Minibinder edits against a nucleoside 2-deoxyribosyltransferase-like protein

The target was a nucleoside 2-deoxyribosyltransferase-like protein from Candidatus Saccharimonadia.

Target sequence: MRVISPDNRGLHEILPSVDLFLAGGITNCPDWQAEALALLSNQDITVANPRRKRALAFQGKGATHQIEWEYEYLKRARVVLFWFPKESLCPIALFELGKELESGSRVVIGVHPEYSRRFDVITQVRCYDPEFPVYDKLADVVVAAQLALNY

Starting binder sequence: NELEIELRRLLERFQKTSSQLTEVKAEHAKNPGSPELKNKIFRDIIKLVALSRQISDAIEEIAKQ

This is the structural model for those sequences.
Amino acid sequence: MRVISPDNRGLHEILPSVDLFLAGGITNCPDWQAEALALLSNQDITVANPRRKRALAFQGKGATHQIEWEYEYLKRARVVLFWFPKESLCPIALFELGKELESGSRVVIGVHPEYSRRFDVITQVRCYDPEFPVYDKLADVVVAAQLALNY
Amino acid sequence: NELEIELRRLLERFQKTSSQLTEVKAEHAKNPGSPELKNKIFRDIIKLVALSRQISDAIEEIAKQ
């Protein structure tokens, strides 16, 4: 498994594609990205992880770089995994989910049962496709991503 | 009881989706470049993962009775 992040861009500034993008909570929530990566550690895949070791300010050159990095790798991911933790609203992830669903991207969606806007996410996804699953557990959304990457 | 009715409903949905996946995989083998077939396979896989969890949870709840 290869992991790229805004702290590094792998061997090149921008890769032509990645297998998986980990979208969702970063600020004020547990490092669920580390848990997801641990579950995927034996896979021969490239994962884009937007979570930095240190948080950045919400504006300025560092924030611009982060936003541009996420924009590019969302486009280049074969599968986008969304996780909405209970600890944070994740307003940018909500914005990104709407964009990815409308564009027809391959998404897997996880929402913690206690996420504050869970009803909004589930209802919007149901409007998109009544049979589109939303997972309650991070481990299940990771399994869904892993299996989907085989096709 | 309600839990057993729910489990039966989940098993029926699982069987239906599994049969659909088998059919789409056979079509994909004949036409491996089709984005439509890959997307259908993707959709069936993610549904089966969700149903598997729901079935497991229903069994656990029945076992607590």
């Amino acid at each position: 498994m290869r992991v790229i992040s805004p702290d590094n861009r792998g061997l090149h500034e921008i890769l032509p594609s990645v297998d998986l993008f980990l979208a969702g909570g970063i600020t004020n929530c547990p490092d669920w990205q580390a848990e997801a990566l641990a579950l995927l550690s034996n896979q021969d895949i490239t994962v884009a992880n937007p979570r930095r070791k240190r948080a950045l300010a919400f504006q300025g050159k560092g924030a611009t770089h982060q936003i541009e990095w996420e924009y590019e790798y969302l486009k280049r991911a074969r599968v986008v995994l969304f996780w909405f933790p209970k600890e944070s609203l994740c307003p940018i992830a909500l914005f990104e989910l709407g964009k990815e669903l409308e564009s027809g991207s391959r998404v897997v969606i996880g929402v913690h049962p206690e996420y504050s806007r869970r009803f909004d996410v589930i209802t919007q996804v149901r409007c998109y496709d009544p049979e589109f699953p939303v997972y309650d557990k991070l481990a299940d959304v990771v399994v869904a991503a892993q299996l989907a990457l085989n096709y | 009881n309600e839990l057993e009715i729910e489990l039966r409903r989940l098993l029926e949905r699982f069987q239906k989706t599994s049969s659909q996946l088998t059919e789409v995989k056979a079509e994909h083998a004949k036409n491996p470049g089709s984005p439509e077939l890959k997307n259908k396979i993707f959709r069936d896989i993610i549904k089966l993962v969700a149903l598997s969890r729901q079935i497991s949870d229903a069994i656990e709840e029945i076992a607590k009775q």

Nothing was measured in the laboratory; all structures and effects on binding are model predictions.

The first mutant combined the binder edits Q20D, K38H and R43W and was predicted to diminish binding. In the binder's second helix, Arg43 had formed a salt bridge with target Asp129 and a hydrogen bond to target Tyr128, whereas tryptophan kept only the contact with target Phe132. His38 gained hydrogen bonds to target Arg106 and Tyr151, and position 20 stayed off the interface. The losses at 43 may have outweighed those gains, and the starting design remained the current lead.

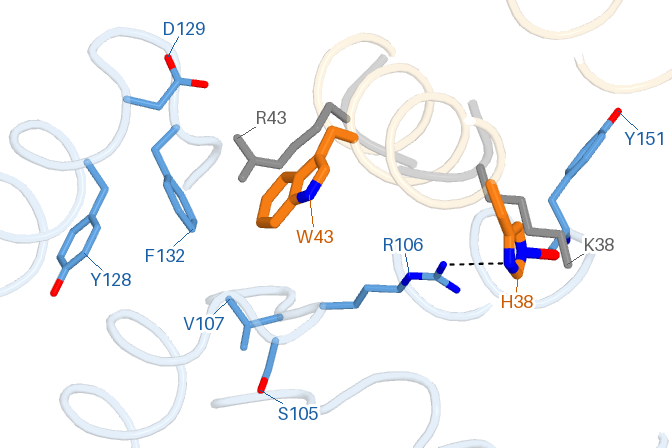
R43W and K38H near target Arg106, Tyr128, Asp129, Phe132 and Tyr151, with old side chains gray, new ones orange and target residues blue. In every panel, a dashed line is a polar contact in that particular model; the discussion ignores those that don't recur across predictions.

With E2M, R13K and R53S, the modelled interaction got stronger. Only position 53 touched the target. Its arginine had paired with target Asp140 but lay near the like charge of target Lys137. Serine hydrogen-bonded to Asp140, and binder Asp57 gained a salt bridge with Lys137. Relief of repulsion was a plausible cause, though not an isolated one. This mutant became the current lead.

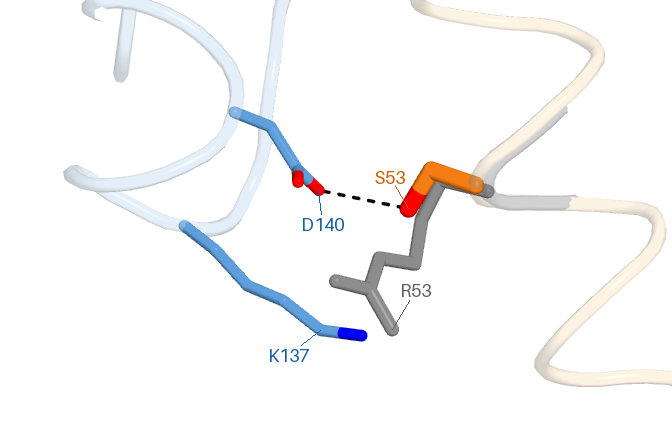
R53S with target Lys137 and Asp140.

S19T, S56K and K64A left predicted binding about the same and were not kept. None of these positions had steadily contacted the target. Lys56 brought a positive charge near target Lys137, with no evident net cost.

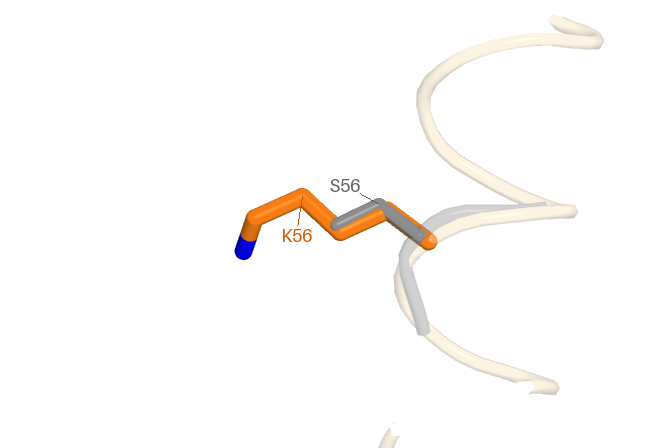
S56K, with no target residue close enough to be drawn.

A50S alone was expected neither to help nor to hurt. Serine rested against target Pro133 and Tyr135 as alanine had, suggesting that either small side chain fitted. Ala50 was retained.

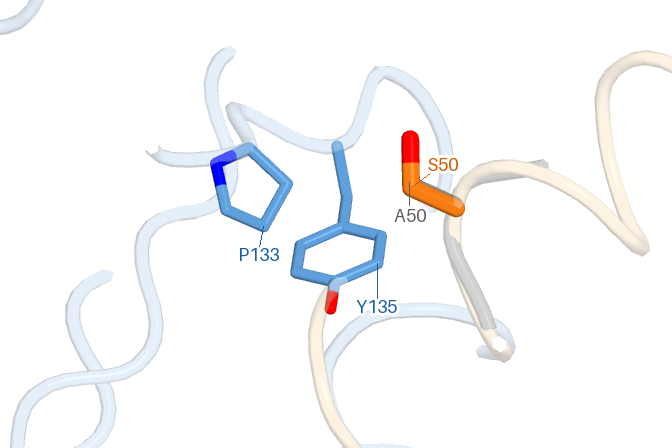
A50S with target Pro133 and Tyr135.

The modelled interaction held steady with I41V, R43K and D57E, so the current lead stood. Val41 still touched target Tyr151, and Glu57 still paired with target Lys137. Lys43 lost the hydrogen bond to target Tyr128 but kept the contacts with Asp129 and Phe132. These conservative edits largely preserved the existing chemistry.

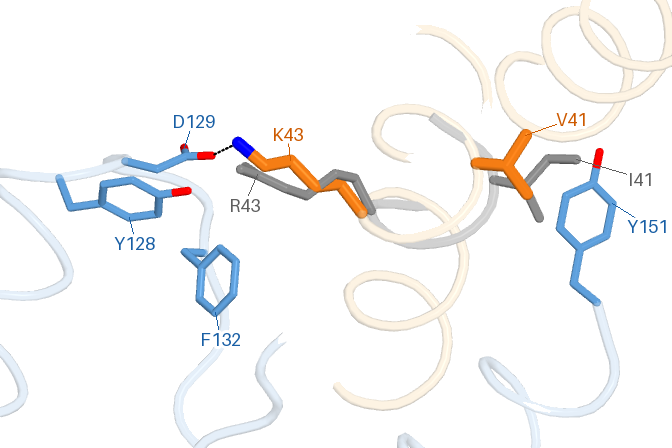
R43K and I41V with target Tyr128, Asp129, Phe132 and Tyr151.

K25E, K38G and R43K also produced no clear predicted change and were dropped. In the first helix, Glu25 lost the lysine's hydrogen bond to target Tyr151, and Lys43 again lost the one to target Tyr128. The Gly38 backbone and binder Asn39 gained hydrogen bonds to target Arg106, which may have compensated.

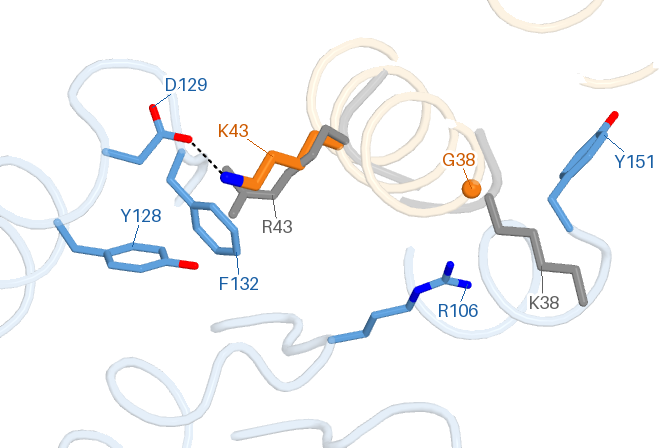
R43K and K38G with target Arg106, Tyr128, Asp129, Phe132 and Tyr151.

The single edit I59K was predicted to boost binding and was carried into the current lead. Neither isoleucine nor lysine at this site, late in the second helix, made steady contact with the target, so the contacts did not explain the gain.

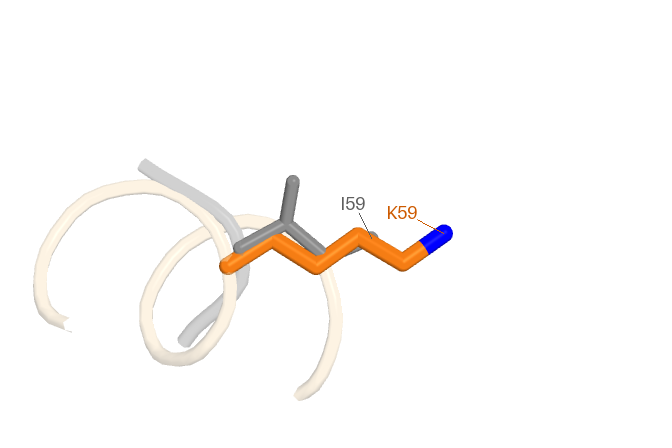
I59K, with no target residue close enough to be drawn.

Together, K38Y, K47N and S53D were expected to hurt severely and were rejected. The mutant could not be placed reliably on the target, leaving its contacts unknown. The edits removed the lysine that had paired with target Glu131 and put an acid where Ser53 had bonded to target Asp140. Repulsion between the aspartates was one possible cause.

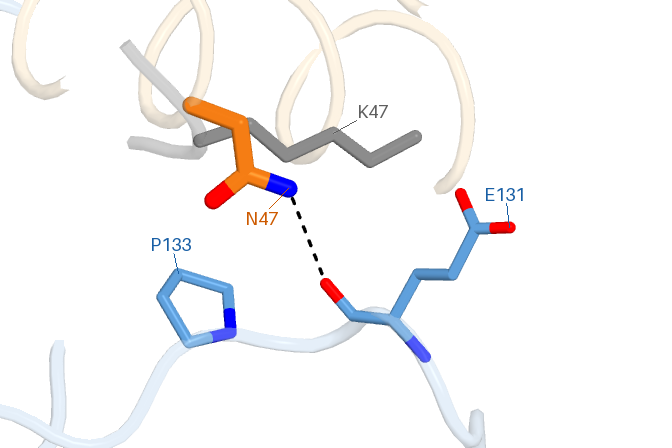
K47N with target Glu131 and Pro133.

K25R, I41L and A50R made the modelled interaction much weaker and were discarded. Arg50 added a salt bridge with target Asp136 and a hydrogen bond to the backbone of target Val134. However, Arg25 kept only its hydrogen bond to target Tyr151, and binder Ile45 lost contact with target Ala148. Leu41 still touched Tyr151. A long side chain at the previously small position 50 may have disturbed the helix's fit, although the other edits could have contributed.

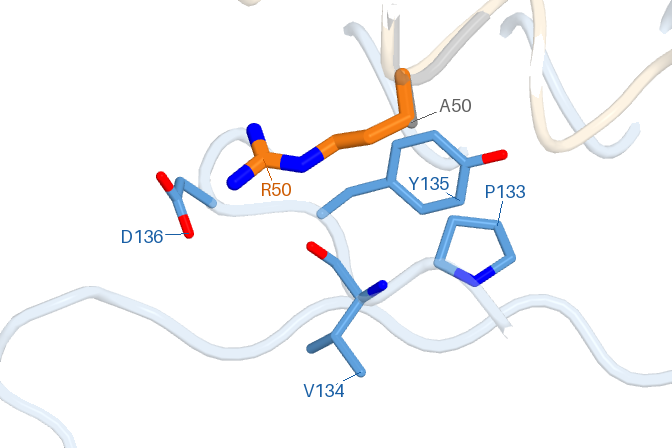
A50R with target Pro133, Val134, Tyr135 and Asp136.

P35E had little predicted effect and was not adopted. Proline had made no steady contact, whereas glutamate formed a salt bridge with target Arg106, to which binder Asn39 also hydrogen-bonded. An added charge pair was thus no guarantee of improvement.

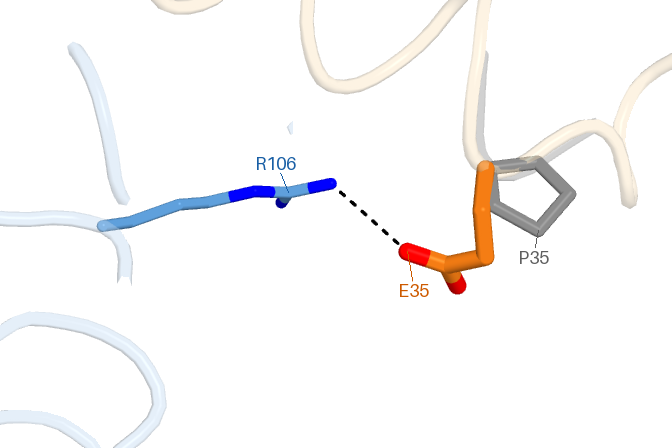
P35E with target Arg106.

I41P, I45L and D57Y were predicted to diminish binding sharply, leaving the current lead in place. Pro41 lost target Tyr151, Leu45 lost target Leu147 and Ala148, and Tyr57 could not replace the salt bridge with target Lys137. The pose shifted, and binder Phe42, Arg43 and Ile46 also lost contacts. Proline interrupts helical hydrogen bonding and may have distorted this stretch, but it was not tested alone.

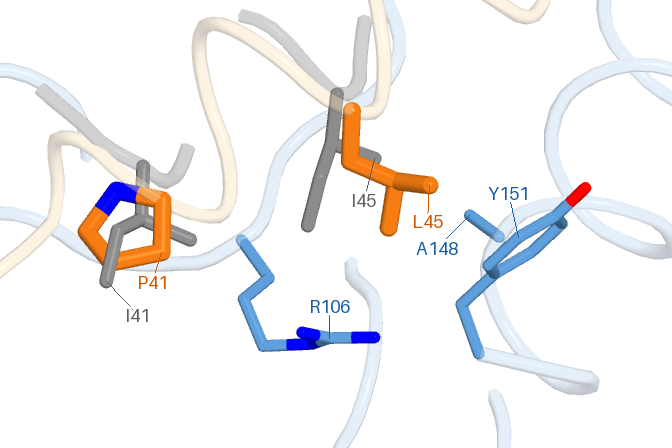
I45L and I41P with target Arg106, Ala148 and Tyr151, the old binder laid onto the new pose.

The combination of K38H, N39D and I41V was expected to help and became the current lead. Lys38 had only grazed target Tyr151; histidine lay against both Tyr151 and target Arg106 and hydrogen-bonded to the latter. Asp39 added a salt bridge with Arg106. Val41 stayed against Tyr151, whose hydrogen bond passed from binder Lys25 to His28. Exchanging a positive charge for complementary groups near Arg106 probably contributed, although no edit was isolated and K38H had also appeared in the first, weaker mutant.

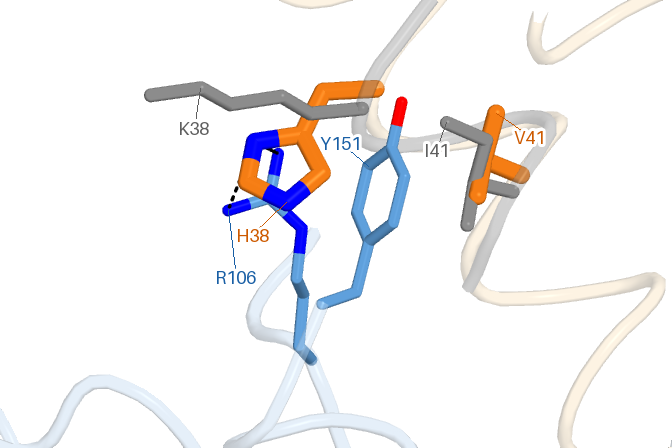
K38H and I41V with target Arg106 and Tyr151.

With H28F, R43W and A50S, the modelled interaction weakened, and the edits were set aside. Phe28 touched target Tyr151 but could not hydrogen-bond to it. Trp43 lay against target Phe132 and Pro133, giving up Tyr128 and Asp129, while Ser50 kept alanine's contacts. Both mutants containing Trp43 had fared worse, and in both binder Ile46 lost Phe132, suggesting that the large ring disturbed nearby packing.

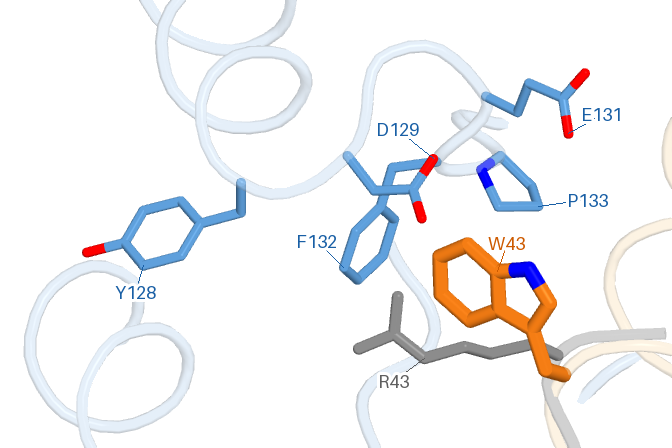
R43W with target Tyr128, Asp129, Glu131, Phe132 and Pro133.

D44N, K47T and A50S were predicted to leave binding essentially unchanged and were not retained. Position 44 stayed off the interface, and Ser50 touched only target Tyr135. Thr47 lost the salt bridge with target Glu131, but binder Lys13 formed one instead, possibly offsetting the loss.

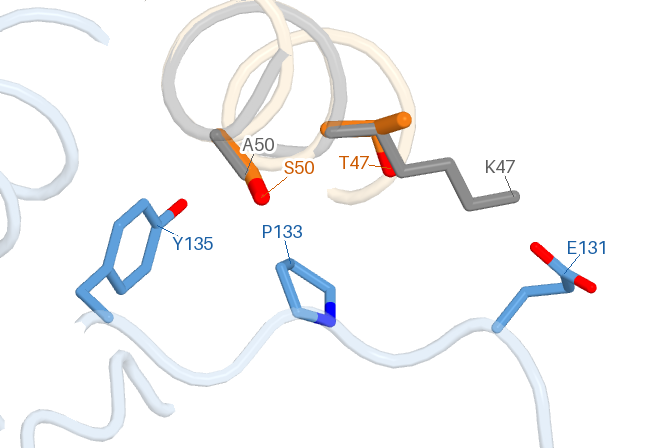
K47T and A50S with target Glu131, Pro133 and Tyr135.

K47S by itself made no clear difference to the modelled interaction, and the current lead stood. Serine only brushed target Pro133 and Tyr135. Binder Lys13 again took over target Glu131, while Arg43 moved from target Tyr128 to the Glu131 backbone. Lys47 therefore appeared dispensable in this design.

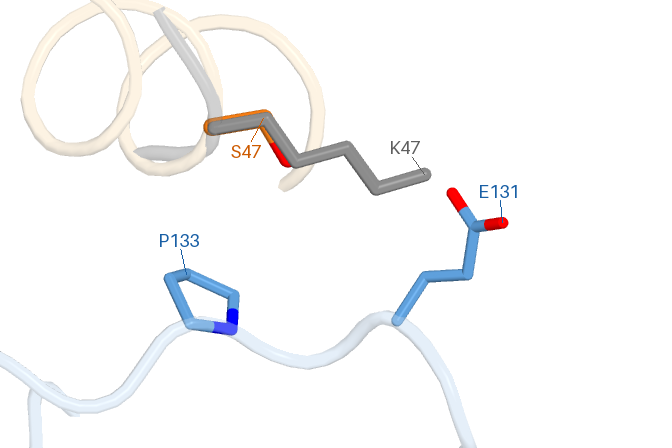
K47S with target Glu131 and Pro133.

K25R, H28D and K47R were expected to hurt and were dropped. Arg47 preserved the pairing with target Glu131. Asp28 kept the hydrogen bond to target Tyr151 but lacked histidine's ring contact, and Arg25 scarcely reached that tyrosine. Binder His38 also lost target Arg106, and Ile45 lost target Ala148. Looser packing around Tyr151 may have been responsible.

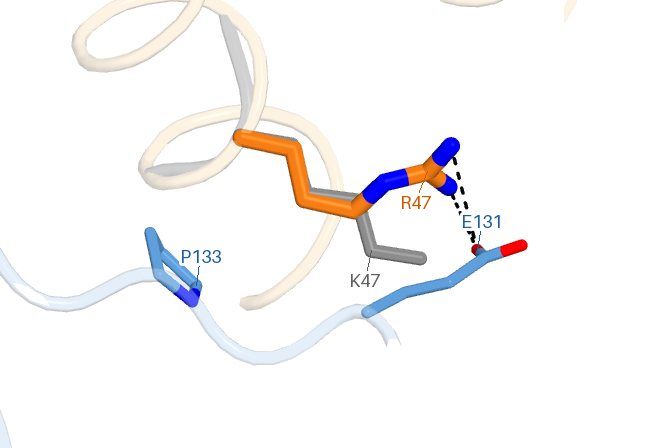
K47R with target Glu131 and Pro133.

For F42L, R43L and I46Y, predicted binding stayed about level, and the edits were not kept. Leu42 lost target Val107 and Val108, and Leu43 lost target Tyr128 and Asp129. The larger Tyr46 kept isoleucine's contacts and also reached target Val108, Ala144 and Ala148, perhaps filling space vacated by Phe42. Losing the Asp129 salt bridge was thus tolerable in this combination.

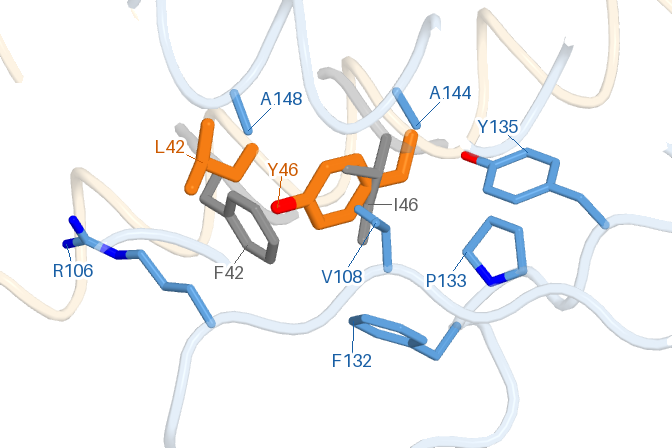
I46Y and F42L with target Arg106, Val108, Phe132, Pro133, Tyr135, Ala144 and Ala148.

The best design overall carried E2M, R13K, K38H, N39D, I41V, R53S and I59K. It had a confidently modelled interface and was predicted to bind far better than the start.

Final binder sequence: NMLEIELRRLLEKFQKTSSQLTEVKAEHAKNPGSPELHDKVFRDIIKLVALSSQISDAKEEIAKQ

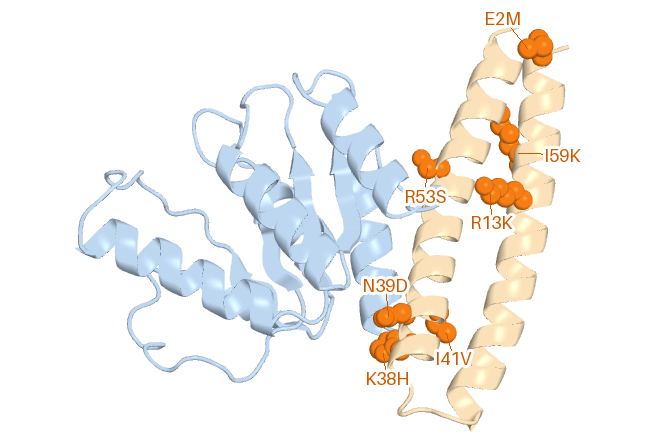
The whole final complex, with the target pale blue, the binder pale orange and side chains that differ from the start as orange spheres.

The predictions favored a binder whose second helix laid hydrophobic side chains at 41, 42, 45, 46 and 49 across target Val108, Phe132, Pro133, Tyr135, Val143 to Ala148 and Tyr151, with a small residue at 50. Around this core, they favored His28 against Tyr151, His38 and Asp39 at Arg106, arginine or lysine at 43 by Asp129, a small neutral Ser53 at Asp140 and an acid at 57 opposite Lys137. Position 47 was permissive, and Lys59 was preferred despite lying off the interface. Changes to avoid, though seen only in combinations, included Trp43, Pro41, Arg50, Asp53, Arg25 and replacement of His28.